The target was a glutamine amidotransferase type-2 domain-containing protein from Carboxydothermus, or possibly a single domain of it.

Target sequence: MWIGHNGEMFNMDNVAKISSDIDEYHENFIASVYFITTAGEEIVFARRAFQNEYHAKRYIANVLEIVKSFLKASDLEIEIIKEAV

Starting antibody Fv: VH: EVQLVQSGAEVKKPGASVKVSCKASGYTFTDFMYHWVRQAPGQGLEWIGGIQADDGKTKYRQKFQGRVTMTADTSTSTVYMELSSLRSEDTAVYYCARPDYDEDEGYETWGLGVWGQGTLVTVSS VL: DVQVTQSPSSLSASVGDRVTITCRSSQSVTLDNGQKFLSWYLHKPGKAPQLLIYEASNRASGVPDRFSGSGSGTDFTLTISSLQPEDFATYYCMQSLEMPYTFGQGTKVEIK

Predicted complex (target, then binder):
Amino acid sequence: MWIGHNGEMFNMDNVAKISSDIDEYHENFIASVYFITTAGEEIVFARRAFQNEYHAKRYIANVLEIVKSFLKASDLEIEIIKEAV
Amino acid sequence: EVQLVQSGAEVKKPGASVKVSCKASGYTFTDFMYHWVRQAPGQGLEWIGGIQADDGKTKYRQKFQGRVTMTADTSTSTVYMELSSLRSEDTAVYYCARPDYDEDEGYETWGLGVWGQGTLVTVSS
Amino acid sequence: DVQVTQSPSSLSASVGDRVTITCRSSQSVTLDNGQKFLSWYLHKPGKAPQLLIYEASNRASGVPDRFSGSGSGTDFTLTISSLQPEDFATYYCMQSLEMPYTFGQGTKVEIK
């Protein structure tokens, strides 16, 4: 199954895991949702900077709901990894 | 209605301090970072600093470090900027501002979309 | 710190003219996800600044279609396609990639 985002198409058949994180950068919050392939490659699906951490978390939740809707899956394992300050 | 309402004009002598308030209404106060921008007569816009309303973390432009203090009071939905050791060069209109939030796209609009009306601070001997 | 330089510092124009203002940053203000940390403001004496364009090309809510923004990296442009009487003002760009945020020196648009 193929899904599109930001003018790119992603083949979900080779995705082993969907992960997200919030990284702090210059007092900003970088929210990312990325796929980990069965070969272990990380592919960025969505990434956006925020001044406010709550908005960054909300963005991740919204993006993950979109991906779940396309996959029609309720049980995808989602891992949130926050990098150290 | 989304608003930022600032305190009234101030006249100060050199060496004094001024504290300008900026009261938020019509939205969740703690969701935003608040920025202070000033304009001295005949000059452009100058960013002074900002404060995260949820945890009180601040960042100041280096030239104001040591003279400026920004605080947030969540109980009154108000941010403050205090500028000490005033000089005549500090005569300016001081604005508070925050970014907009796009509810449809779910992200902050990286620009200052909501502004207070401005507070004139005059420093004269 | 990121420096931002506007050109021209001032211009004279008539109602109906096409006006172009440029903004150059000392380093790229574009993140690798395509976000462009450059915004444009209109400022009139006695009034608060008004956001016109955010992220280089997006019009803020309520901003007329005659205002448009473009650019990437270090070079950005604000265009007013047909100047109206209410558009005589000072225009500023601002970078927001990193603090301290920095404004350009301003471009004053005056009646010819």
């Amino acid at each position: 199954m193929w899904i599109g985002h930001n003018g790119e198409m992603f083949n979900m058949d080779n995705v082993a895991k969907i992960s997200s994180d919030i990284d702090e950068y210059h007092e900003n919050f970088i929210a990312s949702v990325y796929f980990i392939t069965t070969a272990g490659e990380e592919i960025v699906f969505a990434r956006r900077a925020f001044q406010n951490e709550y908005h960054a978390k909300r963005y991740i939740a919204n993006v993950l709901e979109i991906v779940k809707s396309f996959l029609k899956a309720s049980d995808l394992e989602i891992e949130i990894i926050k990098e150290a300050v | 209605e989304v608003q930022l309402v600032q305190s009234g004009a101030e006249v100060k002598k050199p060496g004094a301090s001024v504290k300008v308030s900026c009261k938020a209404s019509g939205y969740t106060f703690t969701d935003f970072m608040y920025h202070w921008v000033r304009q001295a007569p005949g000059q452009g816009l100058e960013w002074i600093g900002g404060i995260q309303a949820d945890d009180g973390k601040t960042k100041y432009r280096q030239k104001f470090q040591g003279r400026v203090t920004m605080t947030a009071d969540t109980s009154t939905s108000t941010v403050y900027m205090e500028l000490s050791s005033l000089r005549s060069e500090d005569t300016a209109v001081y604005y508070c501002a925050r970014p907009d939030y796009d509810e449809d796209e779910g992200y902050e609009t990286w620009g200052l979309g909501v502004w207070g009306q401005g507070t004139l601070v005059t420093v004269s001997s | 710190d990121v420096q931002v330089t506007q050109s021209p510092s001032s211009l004279s124009a008539s109602v109906g003219d096409r006006v172009t203002i440029t903004c150059r940053s000392s380093q790229s203000v574009t993140l690798d996800n395509g976000q462009k940390f450059l915004s444009w403001y209109l400022h009139k004496p006695g009034k608060a600044p008004q956001l016109l364009i955010y992220e280089a090309s997006n019009r803020a809510s309520g901003v007329p279609d005659r205002f448009s923004g473009s650019g990437s990296g270090t070079d950005f442009t604000l265009t007013i396609s047909s100047l109206q009487p209410e558009d005589f003002a000072t225009y500023y760009c601002m970078q927001s990639l990193e603090m301290p945020y920095t404004f350009g020196q301003g471009t004053k648009v005056e009646i010819k």

The site centered on the target stretch from Arg47 to Asn52, where a strand runs into a loop, and continued onto a helix bearing Tyr54, His55 and Arg58. His26, Glu27 and Asn28 formed a further patch. All structures here were predicted, and every judgment about binding was drawn from those predictions, with nothing measured.

Antibody residues are marked VH or VL, and unmarked residues belong to the target. Numbering runs sequentially along each chain. Each variant was built on and compared with the baseline, meaning the best design up to that point.

## Variant 1: VH p.Pro99Ile

VH Pro99, in CDR-H3, only grazed Gln51. The calculation favored isoleucine here, and the variant became the baseline. The new side chain packed against Gln51, probably because its branched hydrocarbon could reach farther than the compact proline ring.

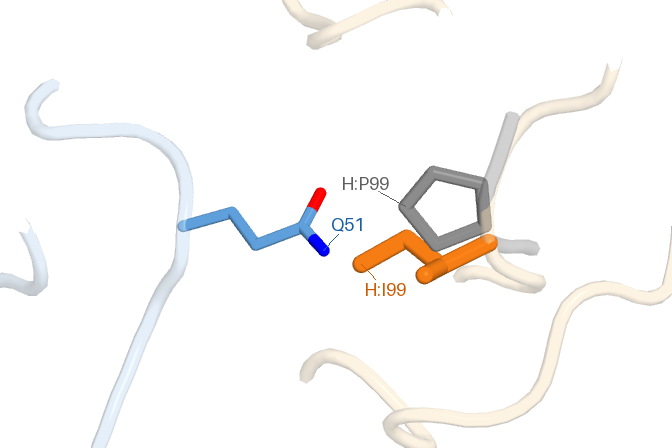
VH p.Pro99Ile beside Gln51, with the old side chain in gray, the new one in orange and the target in blue. The close-ups each come from a single predicted structure, whose polar contacts are dashed; only those that persist from model to model count as bonds in the text.

## Variant 2: VH p.Tyr101Arg and VH p.Tyr107Phe

Both substitutions lay in CDR-H3. VH Tyr101 rested against His55 and Arg58 and hydrogen-bonded to the latter, while VH Tyr107 contacted Arg48 and Phe50. The pair was strongly disfavored and was dropped.

VH Arg101 packed against and hydrogen-bonded to His55, but it brought a positive charge close to Arg58, which lost its salt bridge to VH Glu103. VH Phe107 lay against Arg48 and Tyr59. Charge repulsion was a plausible cause, although neither substitution was tested alone.

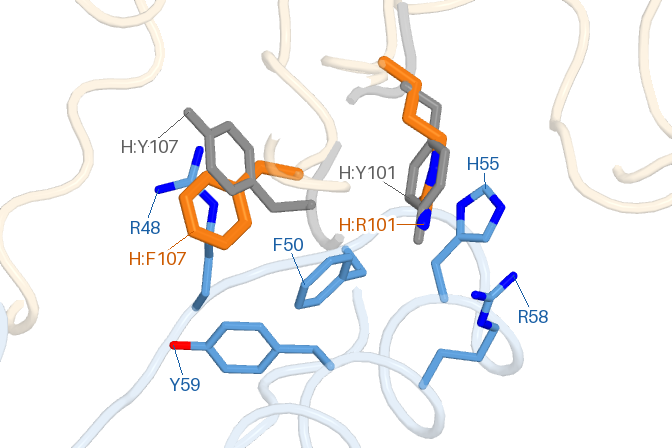
VH p.Tyr101Arg and VH p.Tyr107Phe with target Arg48, Phe50, His55, Arg58 and Tyr59.

## Variant 3: VL p.Gln35Trp

In CDR-L1, VL Gln35 lay along Arg48 and Ala49 and hydrogen-bonded to the Ala49 backbone. Tryptophan was heavily disfavored, so the baseline stood. It kept the Arg48 contact and bonded to the Arg47 backbone, but the Ala49 contacts disappeared, as did the bond from VL Asn33 to Arg47. The rigid indole may have been too bulky to sit along the strand as glutamine had.

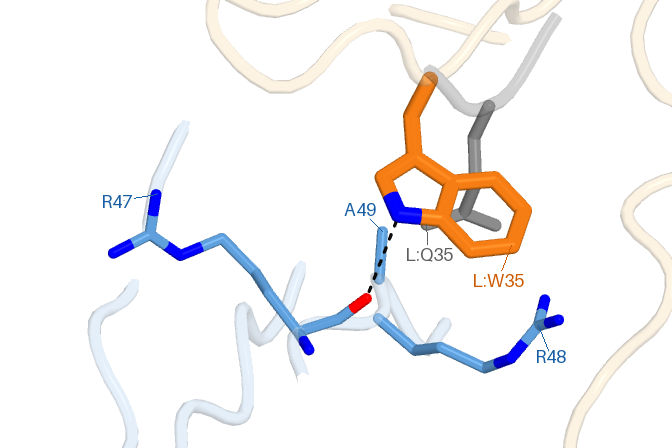
VL p.Gln35Trp with target Arg47, Arg48 and Ala49.

## Variant 4: VL p.Gln35Met

The same glutamine, with its packing and its bond to the Ala49 backbone, was changed to methionine. The calculation had no real preference, and glutamine stayed. Methionine preserved the packing on Arg48 and Ala49 without the hydrogen bond. Elsewhere, VH Asp31 gained contact with His55 and VH Asp54 bonded to Asn52. A slender, flexible shape seemed to matter more at this position than the amide.

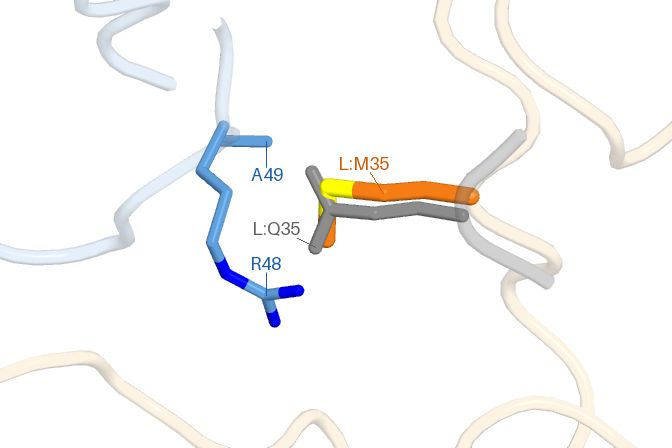
VL p.Gln35Met with target Arg48 and Ala49.

## Variant 5: VH p.Trp110Val and VL p.Leu31Phe

VH Trp110 in CDR-H3 spanned Asn28, Ala49, Phe50 and Gln51 and hydrogen-bonded to the Ala49 backbone. VL Leu31 in CDR-L1 touched Tyr25. This combination was disfavored by a wide margin and was not kept.

VH Val110 did no more than brush Arg48, and VH Gln52 lost its bond to the Gln51 backbone. VL Phe31 reached Tyr25, Ile30 and Ala49, and VL Glu98 gained a bond to His26. Losing the broad indole surface probably outweighed those gains, though the two substitutions could not be separated.

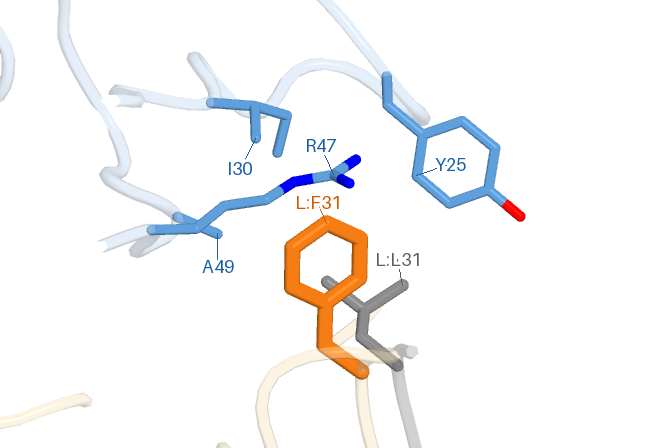
VL p.Leu31Phe with target Tyr25, Ile30, Arg47 and Ala49.

## Variant 6: VH p.Phe32Trp

VH Phe32 in CDR-H1 sat against His55. Tryptophan was neither favored nor disfavored, leaving the baseline as it was. The larger ring also packed against His55, while VH Tyr101 lost its hydrogen bond to Arg58. Either aromatic residue apparently served, and the extra size found no new partner.

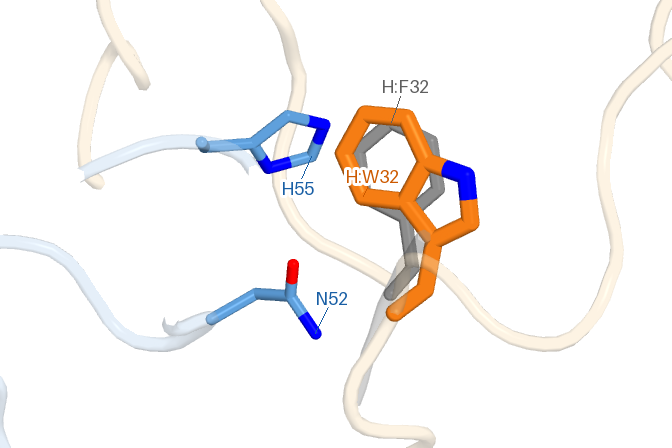
VH p.Phe32Trp with target Asn52 and His55.

## Variant 7: VL p.Asp32Glu

VL Asp32 in CDR-L1 had formed a salt bridge with Arg47 in the starting model, but hardly reached it in the current baseline. The calculation was indifferent to glutamate, which was not adopted. The longer acid made no consistent target contact, suggesting that this charge pairing contributed little.

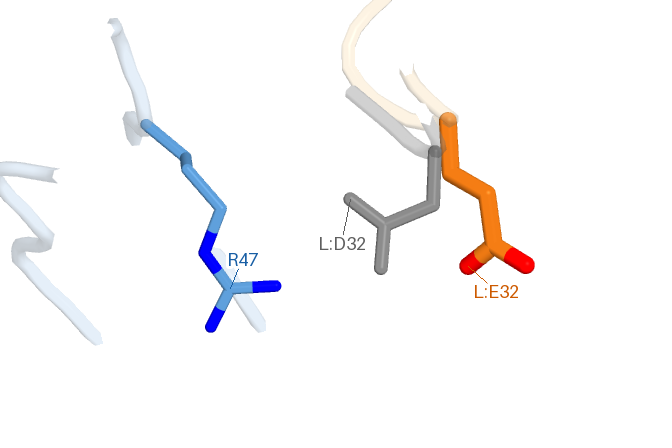
VL p.Asp32Glu with target Arg47.

## Variant 8: VH p.Glu108Met

VH Glu108 in CDR-H3 nestled against Phe50, Gln51 and His55. It hydrogen-bonded to His55 and the backbones of Gln51 and Asn52, and its own backbone bonded to Arg48. Methionine was disfavored, and glutamate remained.

The packing and the Arg48 bond survived, but the side-chain hydrogen bonds did not. Other contacts shifted in both directions, with VH Tyr101 losing its bond to Arg58 and VL Glu98 gaining one to His26. The likely lesson was that filling this space was insufficient without a carboxylate to accept hydrogen bonds from the target loop.

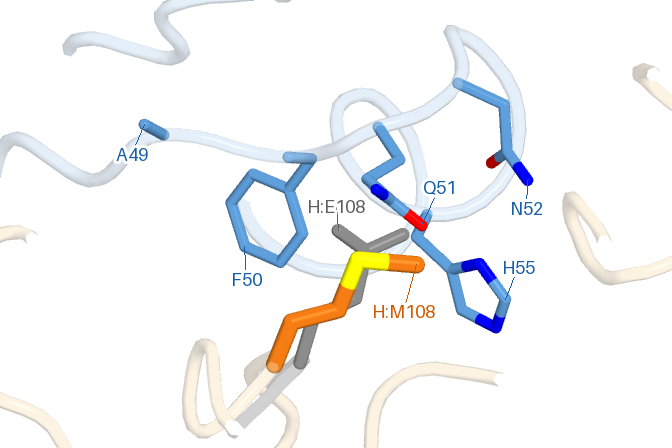
VH p.Glu108Met with target Ala49, Phe50, Gln51, Asn52 and His55.

## Variant 9: VL p.Glu98Gln

VL Glu98 in CDR-L3 made only glancing contact with His26. Its amide counterpart came out level with the baseline and was not carried forward. Glutamine both packed against His26 and hydrogen-bonded to it, so the contacts did not explain the lack of benefit.

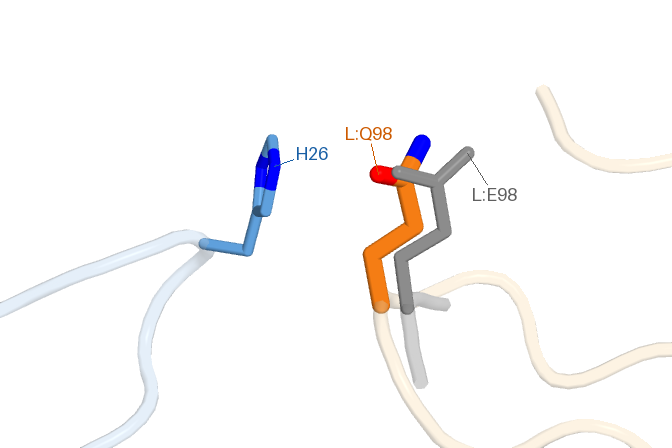
VL p.Glu98Gln with target His26.

## Variant 10: VH p.Gly106Tyr

VH Gly106 in CDR-H3 lay just within reach of Phe50, Tyr59 and Asn62. Tyrosine was favored by the calculation and joined VH Ile99 in the baseline.

The ring packed against Arg58 and Asn62, while VH Tyr101 gave up its packing on Arg58. VH Asp31 also gained contact with His55, and VH Asp54 bonded to Asn52. Those last changes had brought no benefit in variant 4, so the likelier explanation was that tyrosine covered helix surface that glycine had left open.

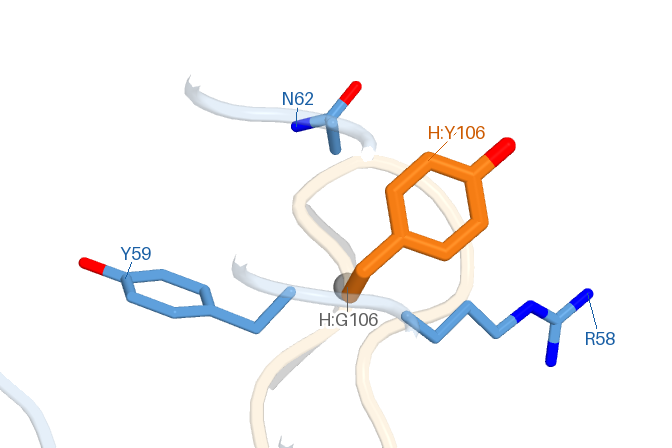
VH p.Gly106Tyr with target Arg58, Tyr59 and Asn62.

## Variant 11: VH p.Phe32Asp

This substitution put a small acid in place of the CDR-H1 ring that contacted His55. The calculation disfavored it, and phenylalanine was retained. Aspartate scarcely touched Asn52 and His55, and VH Gln52 replaced VH Asp54 as a hydrogen-bond partner of Asn52. Since tryptophan had been tolerated, the position appeared to need a sizable ring against His55.

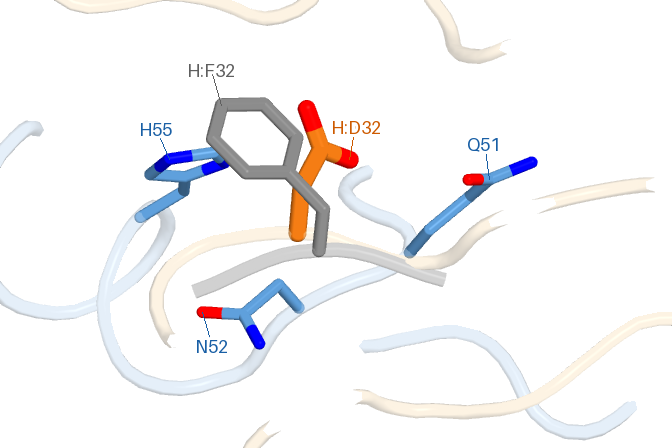
VH p.Phe32Asp with target Gln51, Asn52 and His55.

## Variant 12: VH p.Tyr101Asn

In this baseline, VH Tyr101 packed only against His55. Asparagine was disfavored and was set aside. It made only marginal contact with His55, and packing was also lost between VH Asp31 and His55 and between VH Tyr107 and Phe50. VH Tyr106 picked up His55, Tyr59 and a bond to Asn62, but apparently could not make up for the missing ring.

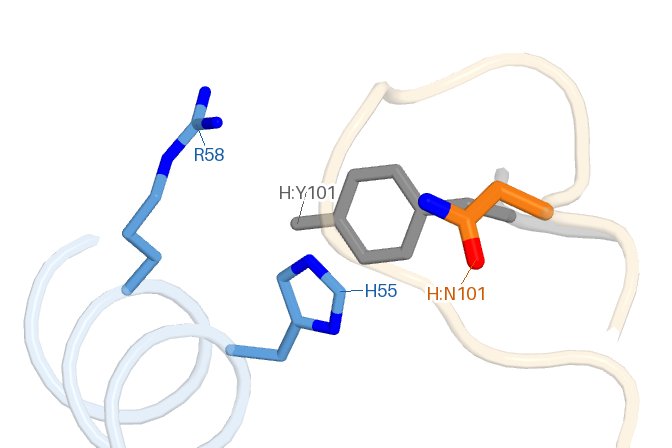
VH p.Tyr101Asn with target His55 and Arg58.

## Variant 13: VH p.Asp54Glu

VH Asp54 in CDR-H2 hydrogen-bonded to Asn52. Lengthening it made no appreciable difference to the calculation, so aspartate stayed. Glutamate only skimmed Asn52, but VH Gln52 bonded to that residue and VH Tyr101 regained contact with Arg58, which may have offset the loss.

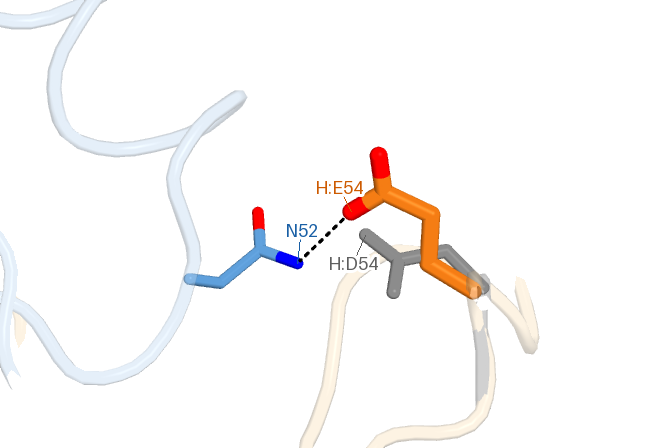
VH p.Asp54Glu with target Asn52.

## Variant 14: VL p.Asn33Glu

VL Asn33 in CDR-L1 leaned on Arg47 and hydrogen-bonded to its backbone. Neither residue was favored over the other, and the baseline held. Glutamate found no stable target contact, despite the positive charge on Arg47. As in variant 7, contact with this arginine seemed dispensable.

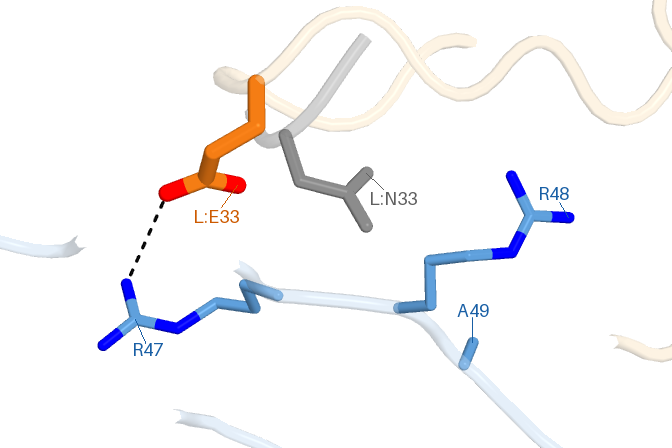
VL p.Asn33Glu with target Arg47, Arg48 and Ala49.

## Variant 15: VH p.Tyr101Ser and VH p.Glu108Met

Both original CDR-H3 residues packed against His55, and VH Glu108 also supplied hydrogen bonds to Arg48, Gln51, Asn52 and His55. The calculation strongly disfavored the pair, which was discarded. No reliable pose emerged, so new contacts could not be assigned. Methionine alone had been disfavored on an earlier baseline, and removing the tyrosine ring plausibly compounded the loss.

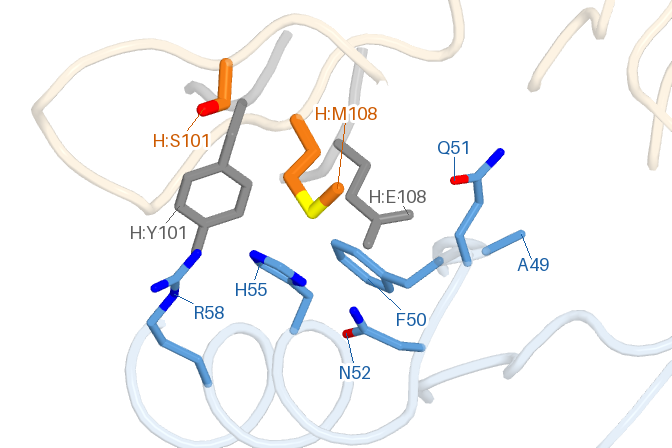
VH p.Glu108Met and VH p.Tyr101Ser with target Ala49, Phe50, Gln51, Asn52, His55 and Arg58.

## Variant 16: VH p.Tyr107Ile and VH p.Thr109Leu

Within CDR-H3, VH Tyr107 lay against Arg48 and Phe50, whereas VH Thr109 had no lasting target contact. Together the substitutions were favored, and both entered the baseline.

VH Ile107 packed against Arg48 and Tyr59, and VH Leu109 still had no steady partner on the target. VL Leu31 gained packing on Tyr25, and VL Glu98 packed against and bonded to His26. Isoleucine may have fitted better, or leucine may have helped shape the loop, but neither could be credited alone.

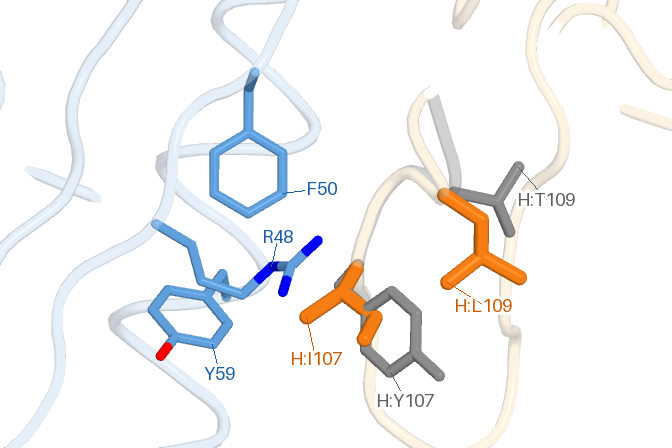
VH p.Tyr107Ile and VH p.Thr109Leu with target Arg48, Phe50 and Tyr59.

## Variant 17: VH p.Tyr101Gln

VH Tyr101, still resting on His55, was changed to glutamine. This was sharply disfavored, and tyrosine stayed. Glutamine hardly met His55, and VH Tyr106 again extended its contacts along the helix. Packing of VH Asp31 on His55 and of VL Leu31 on Tyr25 was lost. As with asparagine, an amide seemed a poor replacement for an aromatic face.

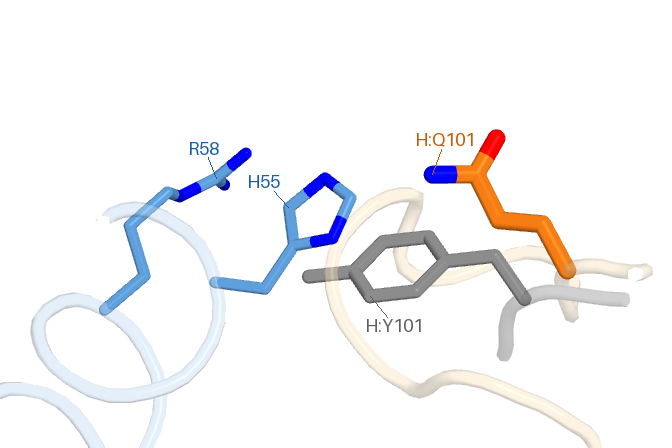
VH p.Tyr101Gln with target His55 and Arg58.

## Variant 18: VH p.Asp31Ser and VH p.Lys59Tyr

VH Asp31 in CDR-H1 touched Tyr54 and His55 and bonded through its backbone to Asn52 and His55. VH Lys59 in CDR-H2 formed a salt bridge with Glu27. The calculation placed the pair about even with the baseline, and neither was kept. VH Ser31 retained only the His55 contacts, and VH Tyr59 packed against Glu27. The lost interactions were perhaps minor, or the two effects may have canceled.

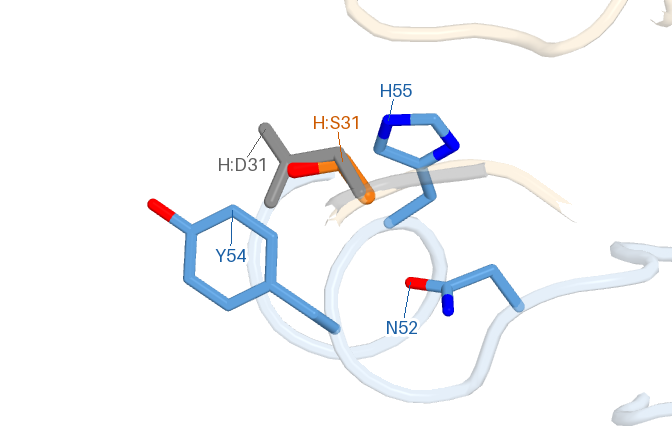
VH p.Asp31Ser with target Asn52, Tyr54 and His55.

## The best design and what the predictions favored

The best design was variant 16, carrying VH p.Pro99Ile, p.Gly106Tyr, p.Tyr107Ile and p.Thr109Leu, all in CDR-H3. It was strongly favored over the start, and its interface was predicted with confidence.

Final sequence: VH: EVQLVQSGAEVKKPGASVKVSCKASGYTFTDFMYHWVRQAPGQGLEWIGGIQADDGKTKYRQKFQGRVTMTADTSTSTVYMELSSLRSEDTAVYYCARIDYDEDEYIELWGLGVWGQGTLVTVSS VL: DVQVTQSPSSLSASVGDRVTITCRSSQSVTLDNGQKFLSWYLHKPGKAPQLLIYEASNRASGVPDRFSGSGSGTDFTLTISSLQPEDFATYYCMQSLEMPYTFGQGTKVEIK

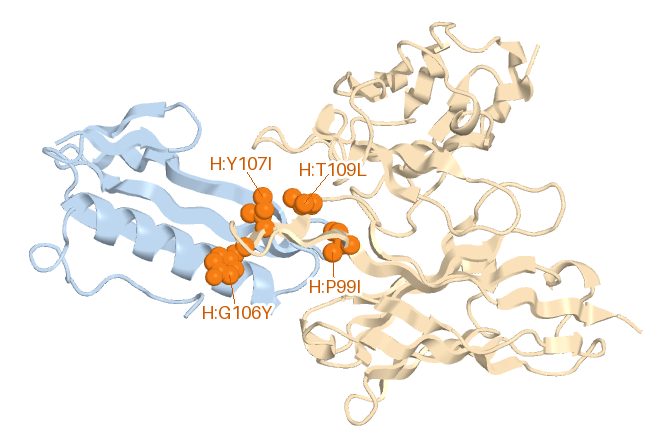
The whole final complex, with the target in pale blue, the antibody in pale orange and side chains that differ from the start as orange spheres.

The predictions favored a binder that surrounded Ala49 through His55 with both packing and hydrogen bonds. VH Glu108 supplied a carboxylate for the target loop, VH Ile99 a branched hydrophobic side chain for Gln51, and VH Phe32 and VH Tyr101 aromatic faces for His55. The broad indole of VH Trp110 also appeared central, although it was only replaced as part of a pair. Farther along the helix, the calculation preferred tyrosine to glycine at VH 106, and it favored VH Ile107 together with VH Leu109. Along the strand, VL 35 suited a flexible, unbranched residue such as glutamine or methionine.

The substitutions tried near Arg47 and His26 at VL 32, 33 and 98 made little predicted difference, as did lengthening VH Asp54. The changes to avoid, by these predictions, were a small acid at VH 32, an amide at VH 101, a nonpolar replacement for VH Glu108 and a bulky ring at VL 35. The paired variants also argued, less directly, against shrinking VH Trp110 or placing a positive charge beside Arg58.